# Fitting a nanobody to a colicin E3-like ribonuclease domain

A phenylalanine sits on a short helix in our target, a colicin E3-like ribonuclease domain-containing protein from Mycobacteriales. Around it lie a proline, an alanine and a glycine, with acidic loops and a few strand residues completing the site.

The target sequence: MTYTPLPRDSPFLAGLERVSRNGGPHRFRDDDYIYEYDPTHGGELEIYNRQGYHRGVANVMTGEVIKPAVKGRRIDV

The starting nanobody: QVQLVESGGGLVQAGGSLRLSCAASGFTSRNGPRYWYRQAPGKEREWVAAITGFGEFTEYADSVKGRFTISRDNAKNTVYLQMNSLKPEDTAVYYCYVTRGLTYWGQGTQVTVSA

Predicted structure:
């Protein structure tokens, strides 16, 4: 399992608001979704709705959904 | 149906300016992020600029910083790219790009910058 740091030059992330956090994964948002950076698997974005339920996984550079929602996967919002 | 329609391309001499528009329709939300990409002949499509949903933050590729400005008008569901000090290297088809679970590309608008 390879750690992949948050890319400094992601086009997709350039359009999102960074969420300030003390600890935890890098978090971004738009009006509908929360995105958390997962440095494993070559670097991916976990997508959650505004209630914190998982909605899929996106390519960090493009925002294209590459994996489906995982039932029961959540974050604190 | 979701549609993205770019306009404003054309032929311009080096040093000139153009303003591109991308009108979006068929989306239920008008406040998501917006992006410009371009593709020169024989090259991979490359990112140019991004803007956040309410326009509070913008980012640019290094090759266009200081020359290009992205902006938006959410009432018209339209994103713009003001291109100043154009160079022959800016010659490309310019695309707008939106993602909200699915990805959407416009058909593109040709920009040709003559020496």
């Amino acid at each position: 399992m390879t750690y992949t740091p948050l890319p400094r030059d992601s086009p997709f992330l350039a359009g999102l608001e960074r969420v300030s956090r003390n600890g935890g994964p890098h978090r971004f948002r738009d009006d509908d979704y929360i995105y958390e950076y997962d440095p494993t698997h070559g670097g991916e974005l976990e997508i959650y709705n505004r209630q914190g339920y998982h909605r899929g996984v996106a390519n960090v550079m493009t925002g294209e959904v590459i994996k489906p929602a995982v039932k029961g996967r959540r974050i604190d919002v | 149906q979701v549609q993205l329609v770019e306009s404003g391309g054309g032929l311009v001499q080096a040093g000139g300016s153009l303003r591109l528009s991308c009108a979006a329709s068929g989306f239920t939300s008008r406040n998501g992020p917006r992006y410009w990409y371009r593709q020169a002949p024989g090259k991979e499509r490359e990112w140019v600029a991004a803007i956040t949903g309410f326009g509070e933050f913008t980012e640019y590729a290094d090759s266009v910083k200081g020359r290009f400005t992205i902006s938006r008008d959410n009432a018209k569901n339209t994103v713009y790219l003001q291109m100043n000090s154009l160079k022959p290297e800016d010659t490309a088809v310019y695309y707008c790009y939106v993602t909200r679970g699915l990805t959407y590309w416009g058909q593109g608008t040709q920009v040709t910058v003559s020496a």

Residues are numbered sequentially along each chain, without an antibody numbering scheme. All structures and binding changes here are computed, and none has been checked by experiment. Each round makes substitutions in the template, the best design so far.

## Round 1: Y35L and E56K

With Y35L in CDR1 and E56K in CDR2, the nanobody is predicted to bind far more weakly. Its Tyr35 had rested against target Pro11, Phe12 and Gly15, hydrogen bonding to the Phe12 backbone, while its Glu56 lay near the like-charged target Glu17. The variant has no reliable pose, and the two effects cannot be separated.

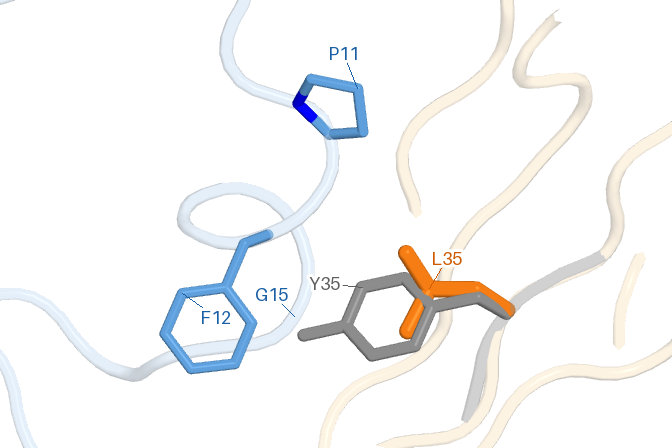
Y35L overlaid on the earlier pose near target Pro11, Phe12 and Gly15, with the old side chain gray, the new one orange and target residues blue. The close-ups each come from a single predicted structure, whose polar contacts are dashed; a bond that most other predictions lack is treated as absent in the text.

## Round 2: E59V and T99L

Computed binding drops sharply with E59V in CDR2 and T99L in CDR3. Binder Glu59 had touched target Ala14, and binder Thr99 had met Phe12 and Gly63, hydrogen bonding to the latter's backbone. Both replacements lack polar groups, but with no dependable pose, either could be responsible.

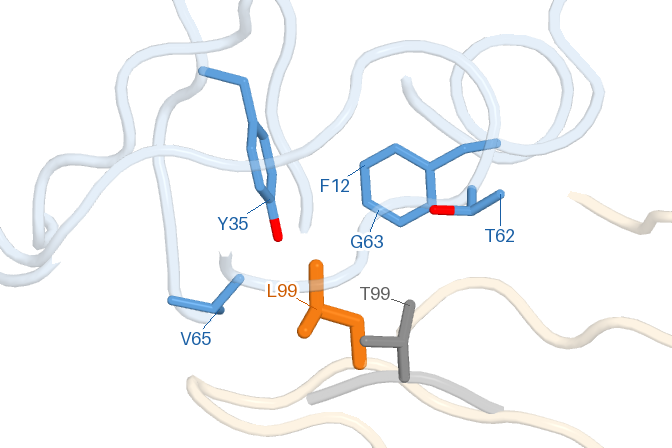
T99L with target Phe12, Tyr35, Thr62, Gly63 and Val65.

## Round 3: A50H

A50H, in CDR2, underperforms badly in silico. The binder's Ala50 sits against target Ala14 on the helix. The histidine variant cannot be placed with confidence, perhaps because a ring needs more room than this close fit allows.

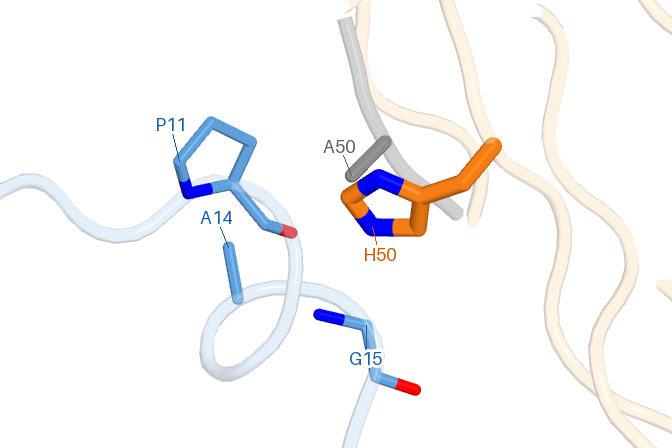
A50H beside target Pro11, Ala14 and Gly15.

## Round 4: E59F

E59F sends computed binding steeply down. Binder Glu59 leans on target Ala14, which might seem a good partner for a hydrophobic ring, yet no convincing pose emerges. The original contact does not explain the loss.

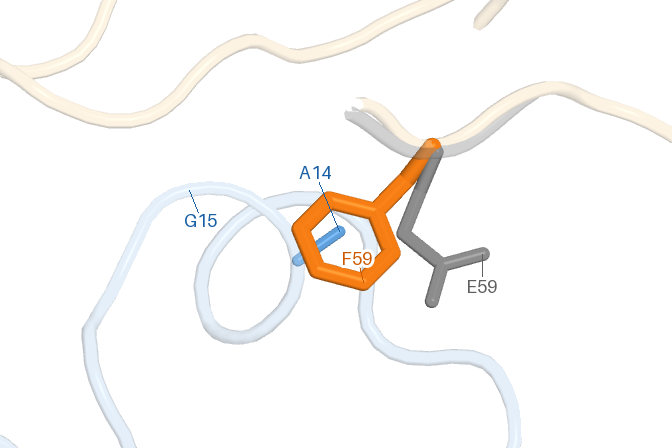
E59F overlaid on the earlier pose, near target Ala14 and Gly15.

## Round 5: Y35F

The Y35F variant is predicted to bind much more weakly, and its placement is uncertain. Phenylalanine keeps the ring of binder Tyr35 and removes only the hydroxyl. That points to the hydrogen bond with the target's Phe12 backbone as an important anchor.

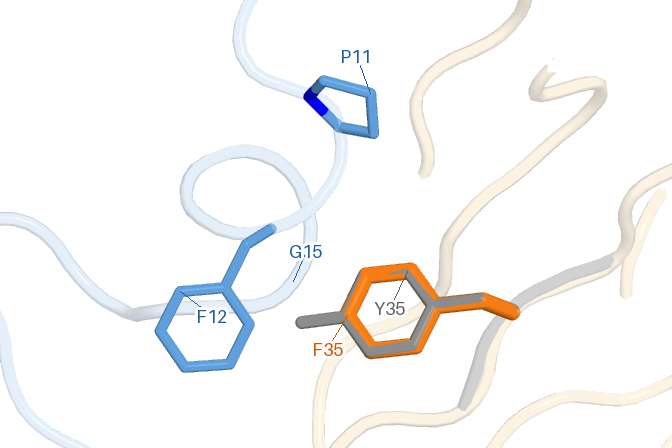
Y35F overlaid on the earlier pose, with target Pro11, Phe12 and Gly15.

## Round 6: T52H

With T52H in CDR2, the design falls far behind the template in silico. Binder Thr52 lies against target Gly15, where the missing side chain lets a partner approach the backbone closely. Histidine may be too bulky, though there is no trustworthy pose to confirm it.

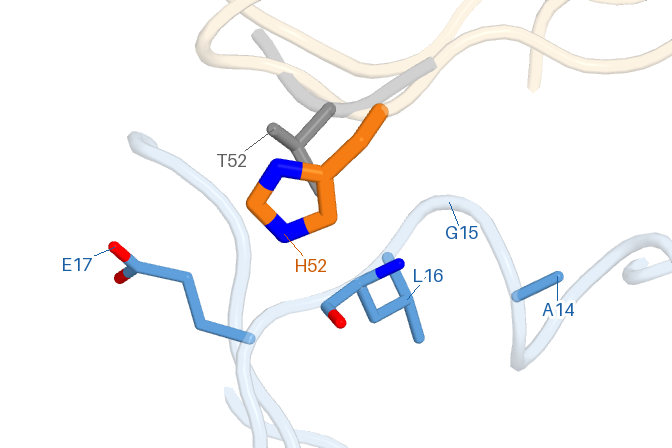
T52H alongside target Ala14, Gly15, Leu16 and Glu17.

## Round 7: A50F

A50F is predicted to weaken binding greatly. The binder's snug contact with target Ala14 again gives way to an unreliable pose. Since polar and nonpolar rings fare alike here, size is the likely problem.

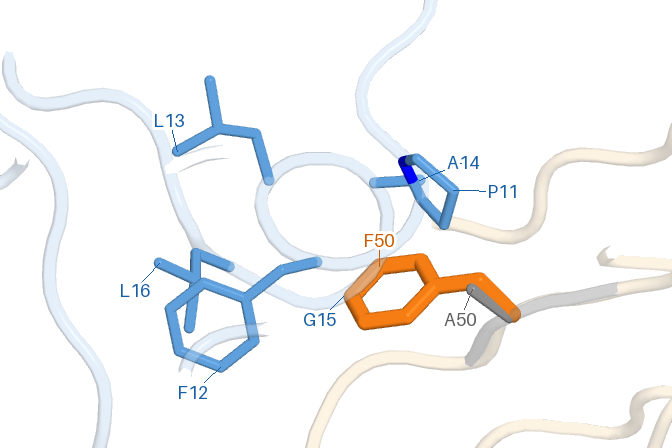
A50F against the target stretch from Pro11 to Leu16.

## Round 8: I51Y

Computed binding falls a long way with I51Y in CDR2. Binder Ile51 only grazes target Gly15, so lost contacts hardly explain why the variant lacks a credible pose. Tyrosine might disturb the nanobody's own packing. The starting design remains the template.

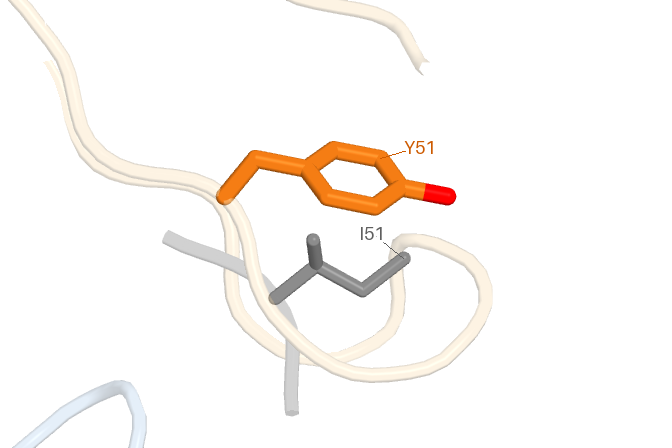
I51Y, with no target residue close enough to draw.

## Round 9: L102Q

L102Q, in CDR3, is predicted to bind more tightly. Neither leucine nor glutamine holds a steady contact with the target, but binder Ser29 gains a hydrogen bond to target Asp32. Any benefit is probably indirect. This variant becomes the template.

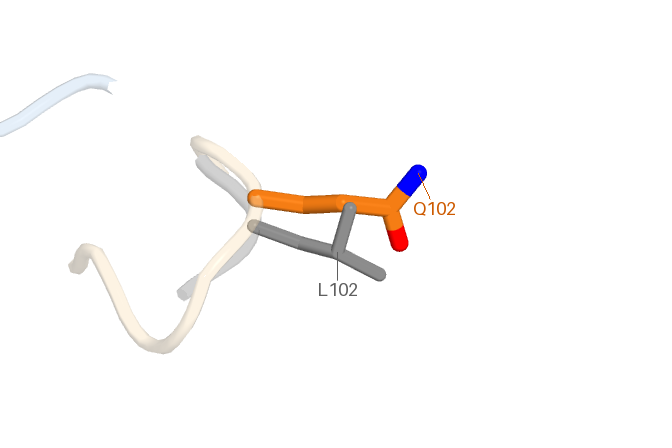
L102Q, with no target residue within drawing range.

## Round 10: T52S

T52S leaves computed binding essentially unchanged. In this template, binder Thr52 contacts target Gly15 and Leu16, whereas serine only brushes Gly15. Binder Phe57 moves onto both residues, possibly making up for the lost methyl group. The template keeps threonine.

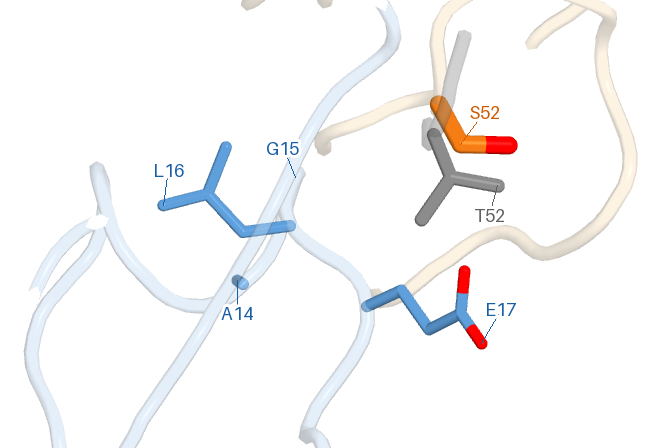
T52S near target Ala14, Gly15, Leu16 and Glu17.

## Round 11: N31D

The nanobody underperforms by a wide margin in silico with N31D in CDR1. Its Asn31 had rested on the target's Asp31, the middle of a run of aspartates. The variant has no firm pose, but repulsion between the new carboxylate and that acidic loop is a plausible cause.

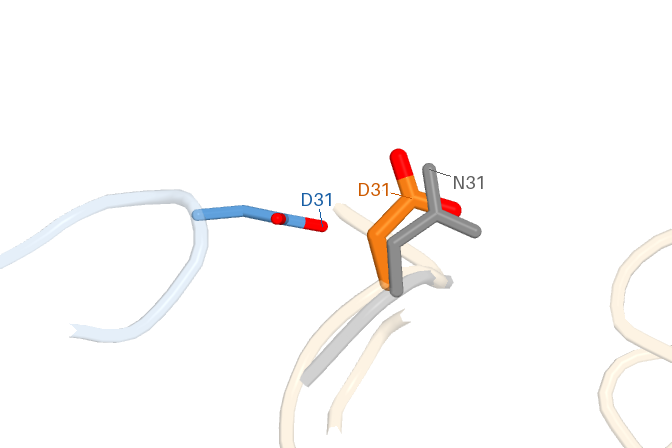
The binder's N31D beside the target's Asp31.

## Round 12: G101L

With G101L in CDR3, the design is predicted to bind far more tightly. Binder Gly101 barely reached target Val65, but leucine settles against Tyr33, Ile47 and Arg55 on the target's strands. Next door, binder Arg100 gains packing against target Asp30, Asp32 and Tyr33.

Leucine probably covers a surface that glycine left open, formed by an aromatic ring, an aliphatic side chain and perhaps the arginine's hydrocarbon stem. G101L joins L102Q in the template.

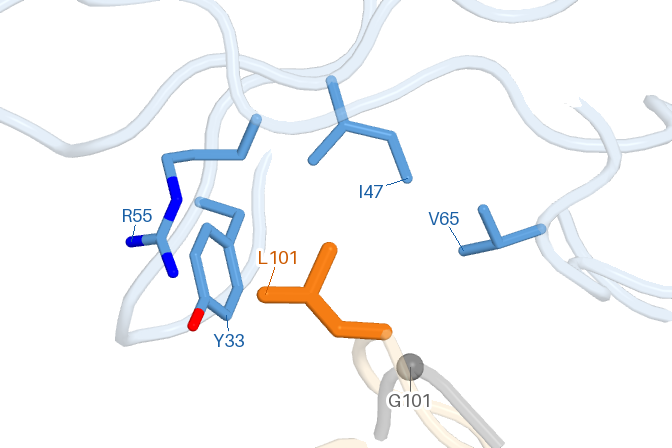
G101L among target Tyr33, Ile47, Arg55 and Val65.

## Round 13: F54K and E56R

Computed binding goes up with F54K and E56R, both in CDR2. Binder Phe54 had scarcely touched target Asp31, while lysine packs against it and forms a salt bridge. Arg56 only skims target Glu17, but it removes the like-charge pairing that Glu56 made there.

Binder Thr52 and Phe57 also gain contact with Glu17. Meanwhile, binder Ser29 and Arg100 lose a hydrogen bond and a salt bridge, respectively, to target Asp31, and Arg100 stops packing on Asp30. Better charge matching may explain the net gain, though this round cannot divide the credit. Both substitutions carry forward.

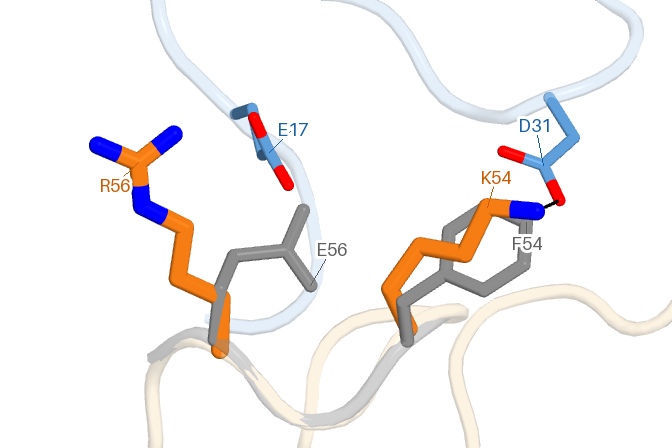
F54K and E56R with target Glu17 and Asp31.

## Round 14: Y35T

Y35T underperforms heavily in silico. Threonine at this binder position just brushes target Pro11, giving up tyrosine's packing and its hydrogen bond to the Phe12 backbone. A hydroxyl apparently needs the ring's reach.

The interface also shifts. Binder Thr99 swaps its backbone partner from target Gly63 to Thr62, and Leu101 gains packing and a backbone hydrogen bond with Val65. Binder Thr52 loses target Gly15, and Arg100 loses Tyr33. The template keeps its tyrosine.

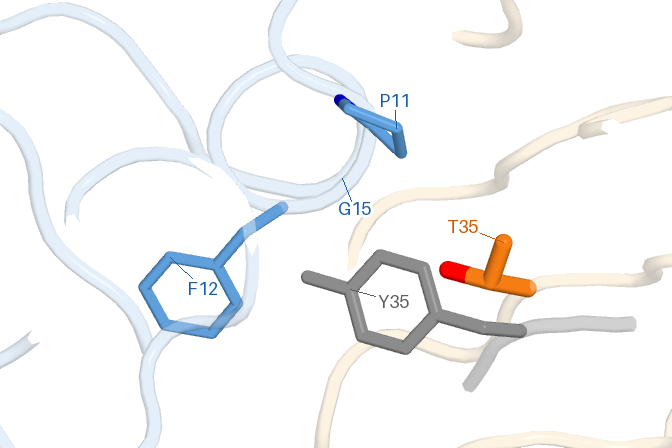
Y35T facing target Pro11, Phe12 and Gly15.

## Round 15: S29L

Predicted binding holds about level with S29L in CDR1. Binder Ser29 now only grazes target Asp32, and leucine finds no lasting contact. There seems little to lose at this edge of the interface, and serine stays.

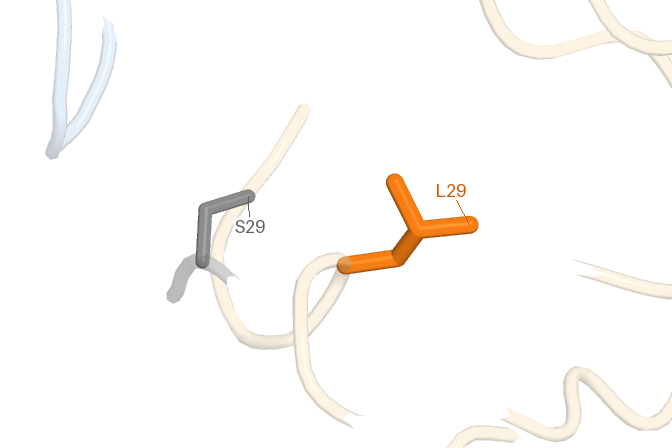
S29L, with the old binder overlaid on the new pose and no target residue close enough to draw.

## Round 16: K54S

K54S performs about as well as the template in silico. Binder Lys54's packing and salt bridge with target Asp31 give way to a serine hydrogen bond with Glu17. The salt bridge therefore looks replaceable, with either acidic neighbor able to serve as a polar partner. Lysine is retained.

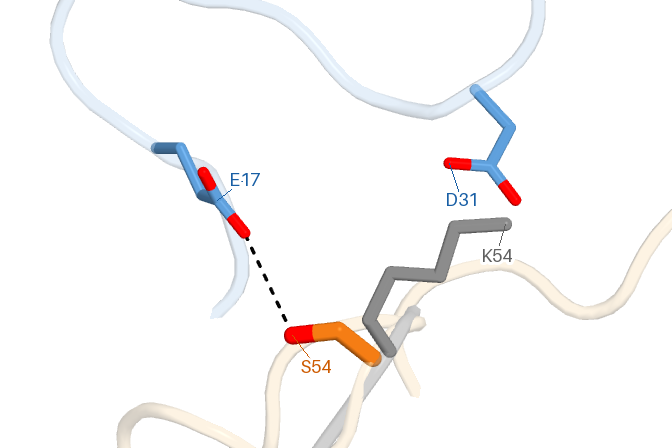
K54S with target Glu17 and Asp31.

## Round 17: E59F and L101K

Together, E59F and L101K are predicted to bind far more weakly. Binder Phe59 touches target Ala14 as glutamate did, but Lys101 only skims Tyr33 and Val65, abandoning leucine's fit against Tyr33, Ile47 and Arg55. Binder Trp47, Thr52 and Phe57 lose target Ala14, Leu16 and Glu17, respectively.

Lysine may be unwelcome near the positive Arg55, but E59F already fared poorly alone, so the loss cannot be pinned on L101K. Neither is kept.

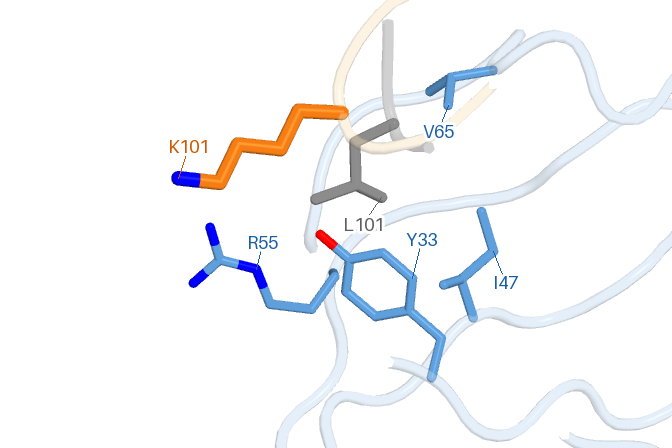
L101K near target Tyr33, Ile47, Arg55 and Val65.

## What this target wants

The best design comes from round 13 and carries F54K, E56R, G101L and L102Q. It is predicted to bind far more tightly than the start, with a confidently modelled interface.

Its sequence: QVQLVESGGGLVQAGGSLRLSCAASGFTSRNGPRYWYRQAPGKEREWVAAITGKGRFTEYADSVKGRFTISRDNAKNTVYLQMNSLKPEDTAVYYCYVTRLQTYWGQGTQVTVSA

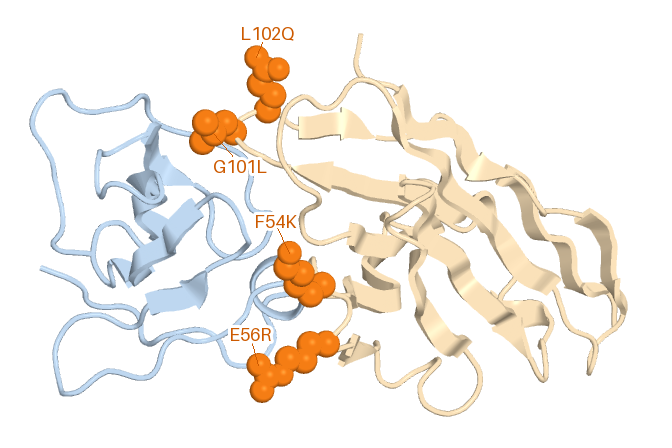
The final complex, with the target pale blue, the binder pale orange and side chains that differ from the start as orange spheres.

At the target's helix, the predictions favor tyrosine at binder position 35, supplying both a ring and a hydroxyl that reaches the Phe12 backbone. Beside it, they favor small side chains: alanine at 50 and threonine or serine at 52. Binder Pro33, Trp47 and Glu59 complete this face.

In CDR3, they favor leucine at 101 against target Tyr33, Ile47 and Arg55, with glutamine at 102. Binder Tyr97 and Thr99 hydrogen bond to the backbone of target Thr62 and Gly63, and Arg100 pairs with Asp30 and Asp32, though none was varied alone.

Toward the acidic loops, the models favor neutral polar or positive residues: Asn31 in the binder, and lysine or serine at 54 alongside Arg56. They argue against aspartate at binder position 31, rings at 50, 51, 52 or 59, and stripping Tyr35 of its ring or hydroxyl.